Client: The target is Sporulation initiation factor Spo0A C-terminal domain-containing protein, from Clostridiales bacterium.

Target sequence: MNKTIVKKESTKEFIELKTEDKEKQKDIIITNIIHSMCMPANLKGYYYIRDAIKMVVNDVEYISEVTKMLYPEIAEKYKTLSSKVERAIRTAISITFDRGNIEELSKYFDAKYFESDKKPKNSEFIANIAEKVKFEIE

Starting minibinder: GPNLSKFFDVLKSKNAKIKKARLEREKEPDKYHYVVVVEVDYDGETEVYEFEFDLPESEGSKTFVIHTFRDDKGNKLIVSYNAEEKTADLTILN

The two are predicted to dock like this:
């Protein structure tokens, strides 16, 4: 029986915990999830997607009413058209699946979504992330 | 747990407030071990609360980690950690 005394390296990390209210915690969680996927922040769709996820987290009806409620509300905020919001979101998702972090994406999407021509629809992308955010917060 | 329930009960007191909080993170052979440490000032005394959780290596090595402590009354302590930025956030839903 060998007893080994190993000189312990300092592997313990200490990180200050900043206290935040619920609404800011939602913003932090959503932004960190999207950032971890490596979605380019210079895309208009990046900001539309963050807003869309938060809207669905706050009211799940938005995912059933993407054309009637979700896209128009975002379009109004950004002074643009619903059709442009839809297209910008779709483009940002496509770029993220083509060039983003697949390991991080796999936390939210089944393996089938990484096959050629199988990228999620806008509503699927938004709903999957919103569901995970809600699980942590609600 | 009883420790978490006591923590929430103390924080509902009008004289209690959080002085500071930290996340301790340590890699072990097959997991990451986390300790949430919250210092609470209450009636002129400082009380220290510790809440622990583990993640398997596959989860704890990810860029972003979220963990929620829940009691049986619907109160929540939500911890998030960004390994790239080395930032951590705490939310109390009480």
């Amino acid at each position: 029986m060998n007893k080994t005394i190993v000189k312990k390296e300092s592997t313990k990390e200490f990180i200050e915990l900043k206290t935040e209210d619920k609404e800011k915690q939602k913003d932090i969680i959503i932004t960190n999830i999207i950032h971890s996927m490596c979605m380019p922040a210079n895309l208009k769709g990046y900001y539309y997607i963050r807003d869309a996820i938060k809207m669905v987290v706050n009211d799940v009806e938005y995912i059933s009413e993407v054309t009637k409620m979700l896209y128009p509300e975002i379009a109004e905020k950004y002074k643009t058209l619903s059709s442009k919001v839809e297209r910008a979101i779709r483009t940002a998702i496509s770029i993220t699946f083509d060039r983003g972090n697949i390991e991080e994406l796999s936390k939210y999407f089944d393996a089938k979504y990484f096959e050629s021509d199988k990228k999620p629809k806008n509503s699927e992308f938004i709903a999957n992330i919103a569901e995970k955010v809600k699980f942590e917060i609600e | 747990g009883p420790n978490l329930s006591k923590f929430f009960d103390v924080l509902k007191s009008k004289n209690a407030k959080i002085k500071k909080a930290r996340l301790e993170r340590e890699k072990e052979p097959d997991k990451y071990h986390y300790v949430v440490v919250v210092e609470v000032d209450y009636d002129g005394e400082t009380e220290v609360y510790e809440f622990e959780f583990d993640l398997p290596e596959s989860e704890g090595s990810k860029t972003f980690v979220i963990h929620t402590f829940r009691d049986d009354k619907g109160n929540k302590l939500i911890v998030s950690y960004n390994a790239e930025e080395k930032t951590a956030d705490l939310t109390i839903l009480n």

Consultant: All structures and outcomes here come from computation, not from binding measurements.

Client: The first step changes the binder's Lys62 to Ser and Phe64 to Met. What happens?

Consultant: The modelled interaction gets weaker, and the starting design remains the current lead. Originally, Phe64 rests against the target's Ile29 and Asn32, while Lys62 touches its like-charged Lys107. The variant has no reliable placement, so neither substitution can be singled out.

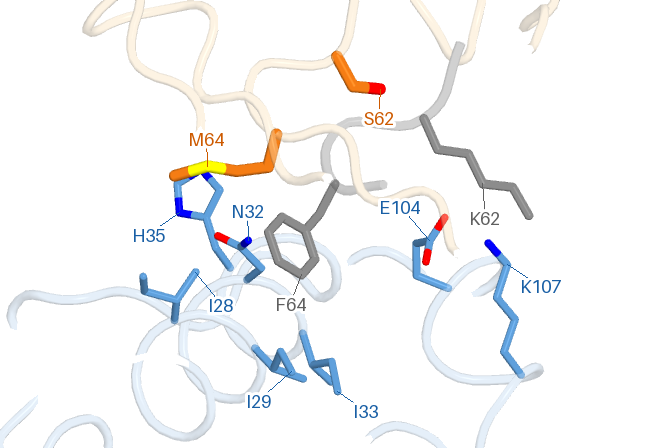
Lys62 to Ser and Phe64 to Met near the target's Ile29, Asn32 and Lys107, with old side chains gray, new ones orange and target residues blue. Dashes in these pictures mark polar contacts in a single prediction; some don't hold up in repeat predictions, and the text doesn't count them.

Client: What about Arg22 to Phe with Lys27 to Glu?

Consultant: That is a poorer predicted binder. Both original residues only graze the target. Phe22 now leans on the target's Phe14, and Glu27 forms a salt bridge to its Lys8 and a backbone hydrogen bond to its Thr11. Although the binder's Lys76 loses the target's Ile137, the contacts don't readily explain the decline.

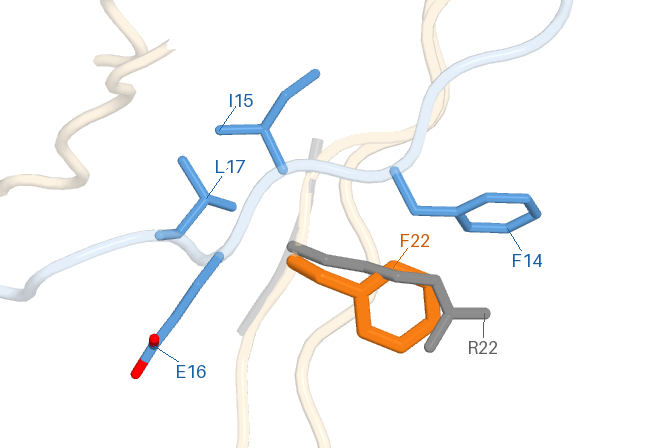
Arg22 to Phe beside the target's Phe14 through Leu17.

Client: And Arg25 to His with Phe64 to Trp?

Consultant: Predicted binding is far weaker. The binder's Arg25, on its first strand, holds the target's Glu13 through both a backbone hydrogen bond and a salt bridge. Histidine is shorter and mostly uncharged, and tryptophan needs more room than phenylalanine. Either could matter, but the variant's position is too uncertain to tell.

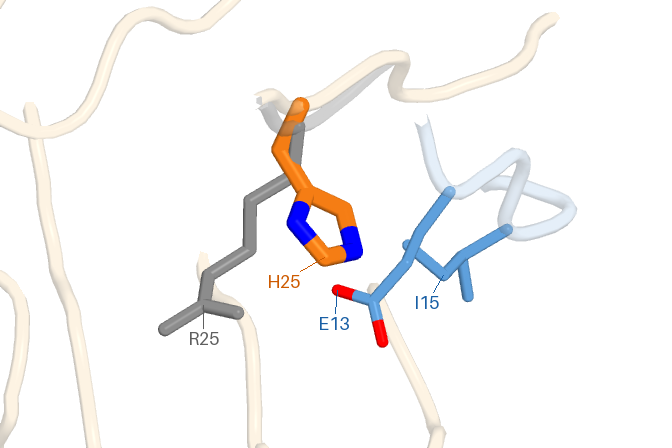
Arg25 to His near the target's Glu13 and Ile15, with the variant laid onto the earlier pose.

Client: How does Ser5 to Asp with Asp89 to Asn do?

Consultant: The modelled interaction gets stronger, making this the current lead. Binder position 5, in a helix, has no lasting target contact either way. On the sixth strand, Asn89 keeps Asp89's packing against the target's Glu20 and Ile28 without putting a negative charge beside Glu20. The binder's Arg70 also gains a hydrogen bond to the target's Glu138 backbone. Relieved repulsion is a plausible cause, though the substitutions aren't separated.

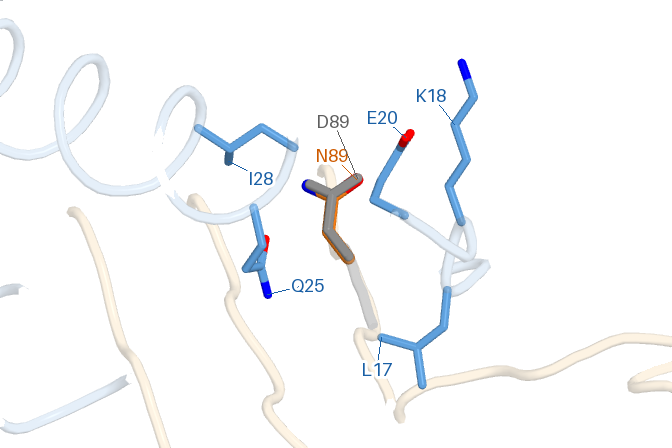
Asp89 to Asn beside the target's Glu20 and Ile28.

Client: From there, what does Thr91 to Tyr do?

Consultant: It makes a much poorer predicted binder. Thr91 hydrogen-bonds to the target's Gln25 and Glu20 backbone and touches its Asp21. Tyrosine keeps only packing against Gln25, and the binder's Ile78 and Leu93 lose contacts too. The site seems to suit a small hydroxyl-bearing residue better than a large ring.

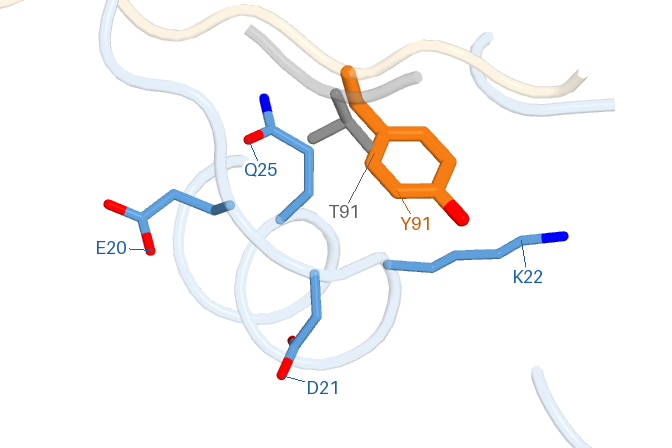
Thr91 to Tyr among the target's Glu20, Asp21, Lys22 and Gln25.

Client: Suppose we change Arg70 to Tyr and Val79 to Leu.

Consultant: The modelled interaction weakens sharply. The binder's Arg70, on the fourth strand, hydrogen-bonds to the backbone of the target's last helix and tail, at Phe135, Glu136 and Glu138. Val79 hardly reaches the target. Tyrosine can't supply arginine's array of donors, but with two substitutions and no dependable pose, that explanation is tentative.

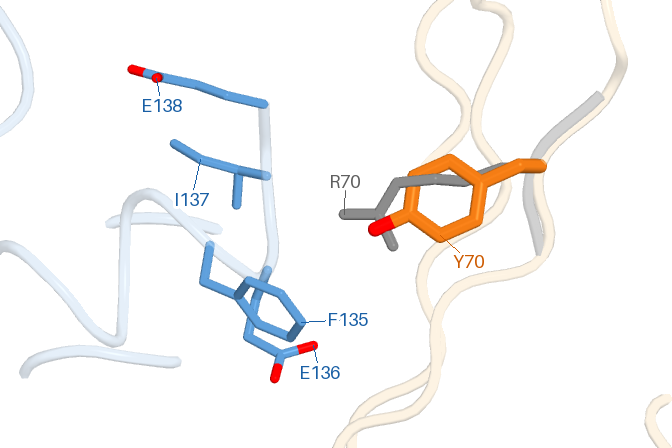
Arg70 to Tyr near the target's Phe135 through Glu138, with the variant laid onto the earlier pose.

Client: What about Lys76 to Thr and Tyr81 to Leu?

Consultant: Predicted binding falls steeply. On the binder's fifth strand, Lys76 lies against the target's Ile137 and Glu138, and Tyr81 against its Ile15. Smaller replacements may fall short of those partners, though the variant settles into no trustworthy arrangement.

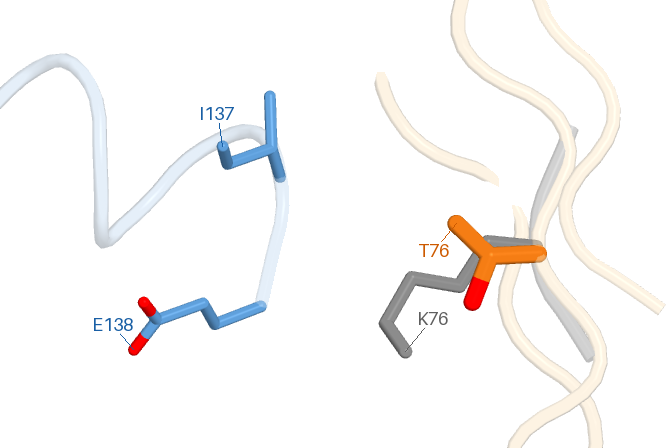
Lys76 to Thr near the target's Ile137 and Glu138, with the variant laid onto the earlier pose.

Client: And Phe64 to Tyr together with Ile66 to Glu?

Consultant: This is a far poorer predicted binder, with no well-defined pose. In the current lead, both fourth-strand residues touch the target's Ile29, and Ile66 also meets its Glu136. Glutamate would put a negative charge beside a hydrophobic side chain and another acid. That looks unfavorable, but tyrosine's share is unknown.

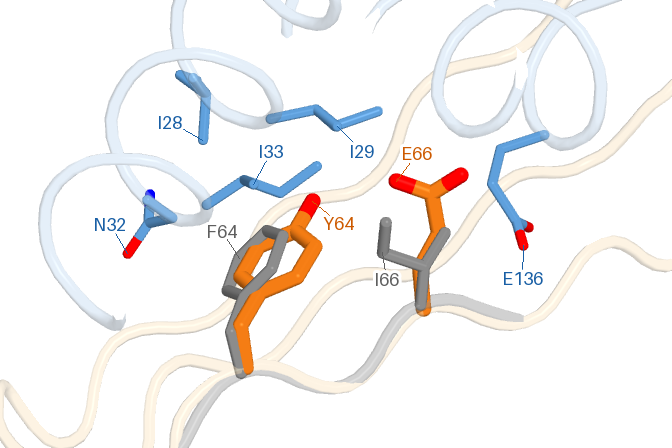
Phe64 to Tyr and Ile66 to Glu near the target's Ile29, Asn32 and Glu136, with the variant laid onto the earlier pose.

Client: How does Glu26 to Asp fare?

Consultant: Predicted binding is essentially unchanged, and the current lead stays. The shorter acid still touches the target's Lys12 and adds a hydrogen bond to its Thr11, while the binder's Glu24 stops packing against Lys12. The gain and loss may offset each other.

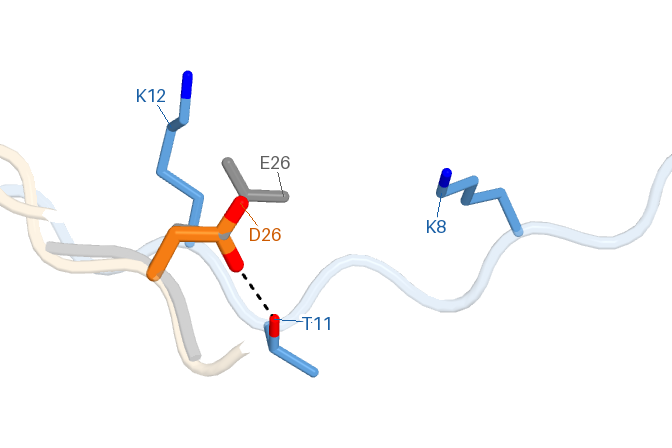
Glu26 to Asp near the target's Lys8, Thr11 and Lys12.

Client: What happens with Arg25 to Glu and Ile66 to Glu?

Consultant: The modelled interaction gets much weaker, and the binder shifts. Glu25 keeps the backbone bond to the target's Glu13, but the salt bridge becomes a meeting of like charges. Glu66 trades packing on the target's Ile29 and Glu136 for a hydrogen bond to its Asn32, and the binder's Phe64 also leaves Ile29. Both substitutions could contribute.

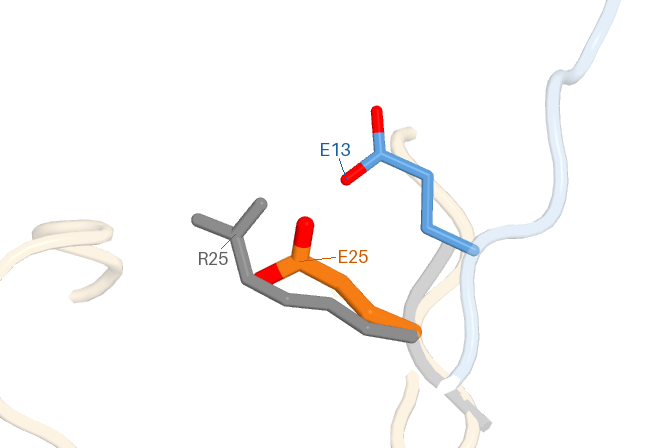
Arg25 to Glu beside the target's Glu13, with the old binder laid onto the new pose.

Client: And Phe64 to Leu with Asn82 to Gln?

Consultant: The pair gives a markedly poorer predicted binder. Leu64 still touches the target's Asn32 but no longer its Ile29. The binder's Asn82 hydrogen-bonds to Asn32, whereas the longer glutamine only brushes it. Both changes appear to loosen the hold on this target helix.

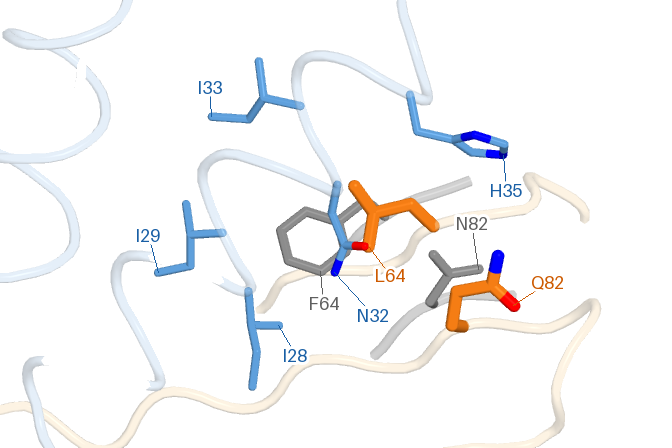
Phe64 to Leu and Asn82 to Gln near the target's Ile29, Asn32 and His35.

Client: What about Ala21 to Met and Ser80 to Tyr?

Consultant: Predicted binding is greatly weakened. The binder's Ala21 pairs backbones with the target's Leu17 and nestles against it, while Ser80 skims the target's Gln25 and Ile28. Both replacements are much larger, so crowding is possible, but there is no credible pose to confirm it.

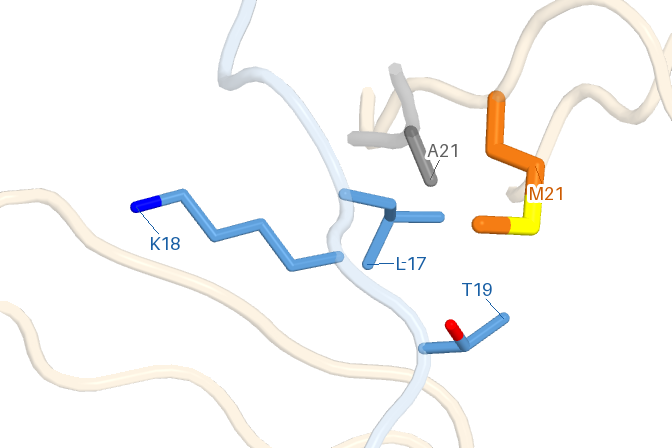
Ala21 to Met beside the target's Leu17, Lys18 and Thr19.

Client: And Ser80 to Thr alone?

Consultant: This better predicted binder becomes the current lead. Where serine made only glancing contact, threonine hydrogen-bonds to the target's Gln25 and packs against Gln25 and Ile29. The binder's Ile78 backbone also bonds to Gln25, and its Leu90 reaches the target's Thr19. The added methyl probably fills a small gap while preserving the hydroxyl.

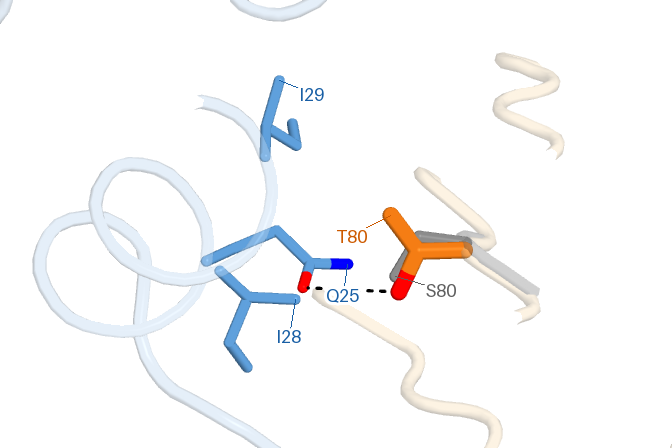
Ser80 to Thr beside the target's Gln25, Ile28 and Ile29.

Client: What does Phe64 to Tyr with Ala83 to Ile do?

Consultant: The modelled interaction strengthens, and both substitutions join the current lead. Tyr64 gives up the target's Ile29, keeps Asn32, reaches Ile33 and Ser36, and hydrogen-bonds to Tyr108, something phenylalanine's ring cannot do. The binder's Ser61 and Lys62 gain hydrogen bonds to the target's Glu104. Loop position 83 has no persistent target contact before or after, so tyrosine is the likelier cause, though it isn't isolated. This also points toward Glu66 as the problem in the earlier tyrosine pairing.

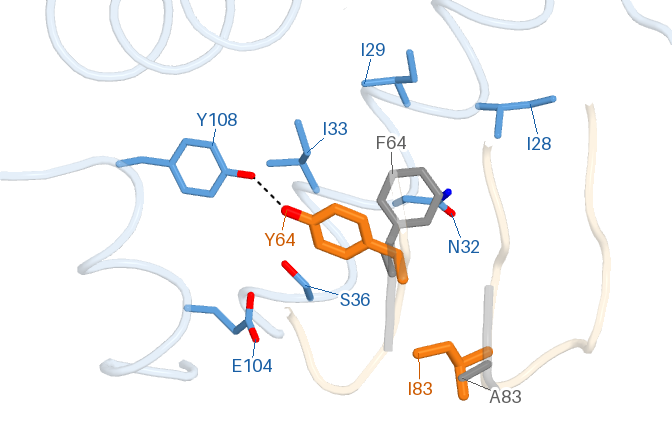
Phe64 to Tyr and Ala83 to Ile, with the target's Asn32, Ile33, Ser36, Glu104 and Tyr108.

Client: How about Arg70 to His?

Consultant: Predicted binding gets far weaker. Histidine makes no steady contact, losing all of arginine's bonds to the target's backbone. The binder's Lys76 picks up a bond to the target's Glu138 but leaves Ile137. Since this is a lone substitution, it suggests that arginine's reach and hydrogen-bond donors matter here.

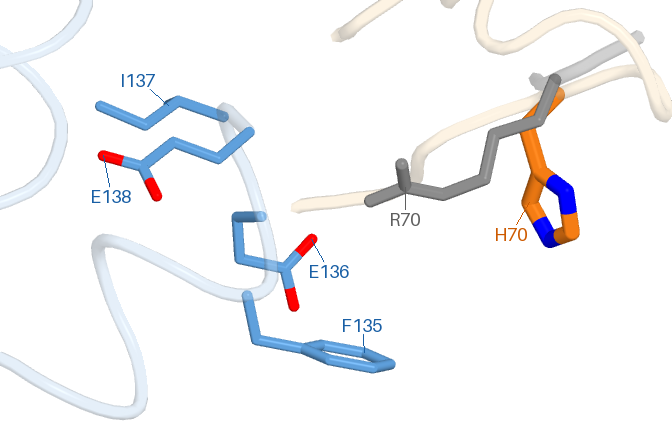
Arg70 to His near the target's Phe135 through Glu138.

Client: And Glu26 to Ser with Arg70 to Trp?

Consultant: The result is a much poorer predicted binder. Position 26 is marginal to the interface with either residue. Trp70 rests on the target's Phe135 but makes none of arginine's hydrogen bonds. The binder's Lys76 bonds to that stretch of backbone instead, apparently without compensating. Losing arginine is the probable cause, consistent with the other replacements there.

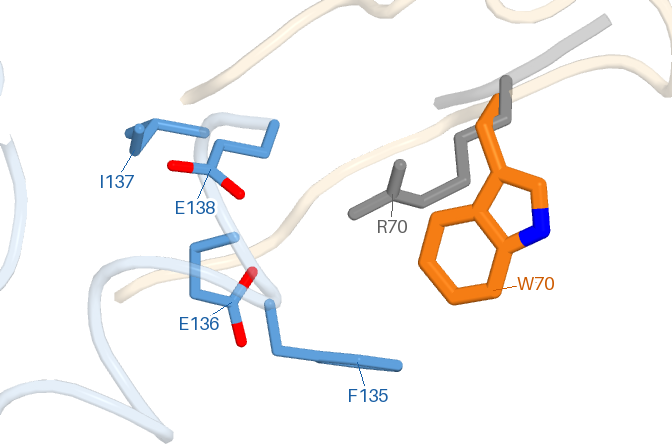
Arg70 to Trp near the target's Phe135 through Glu138.

Client: What does Ala88 to Leu do?

Consultant: The modelled interaction becomes far weaker. The binder's Ala88 fits against the target's Ile15 and Leu17 and pairs backbones with its Lys18. Leu88 pairs with Glu13 and Ile15 instead, as the binder shifts and its Ala21 loses the target's Leu17. Leucine is probably too bulky for the original strand alignment.

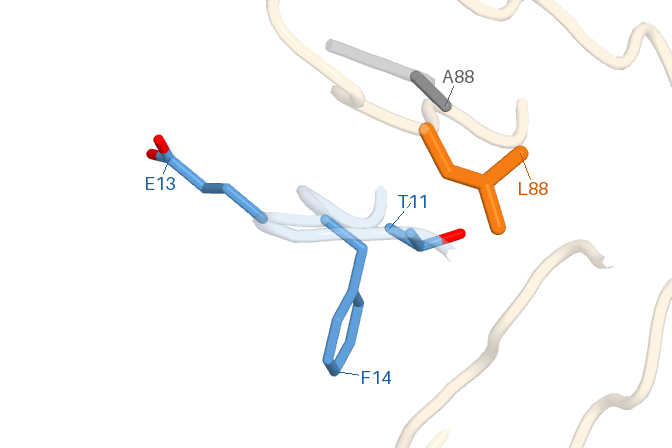
Ala88 to Leu with the target's Thr11, Glu13 and Phe14, the old binder laid onto the new pose.

Client: Which design is best overall?

Consultant: The one carrying Ser5 to Asp, Phe64 to Tyr, Ser80 to Thr, Ala83 to Ile and Asp89 to Asn. It is a far better predicted binder than the start, with a confidently modelled interface.

Its sequence: GPNLDKFFDVLKSKNAKIKKARLEREKEPDKYHYVVVVEVDYDGETEVYEFEFDLPESEGSKTYVIHTFRDDKGNKLIVTYNIEEKTANLTILN

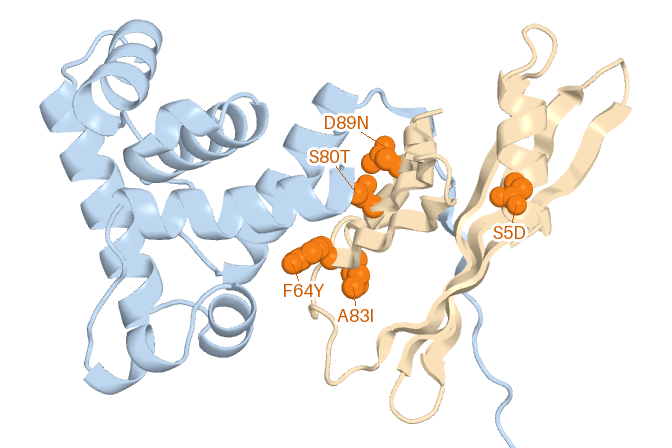
The whole final complex, with the target pale blue, the binder pale orange and side chains that differ from the start as orange spheres.

Client: So what does this target want from a binder?

Consultant: The predictions favor backbone pairing along the target's Glu13 to Glu20, supplied by binder positions 21, 23, 25, 88 and 90. Keep position 88 small, and probably 21. A positive residue at 25 suits the target's Glu13, and a neutral one at 89 seems to suit its Glu20.

Against the target helix running through Gln25 and Asn32, they favor threonine at binder positions 80 and 91, a hydrophobic residue at 66, asparagine at 82, and tyrosine at 64, reaching the target's Tyr108. The binder's Arg70 should stay to hold the backbone at the target's C-terminal end.

They disfavor bulk at binder positions 88 and 91, rings at 70, and probably acids at 25 and 66. Support is firmest at 70, 80, 88 and 91, where single substitutions change the predicted outcome; the other preferences are inferred from contacts and paired changes.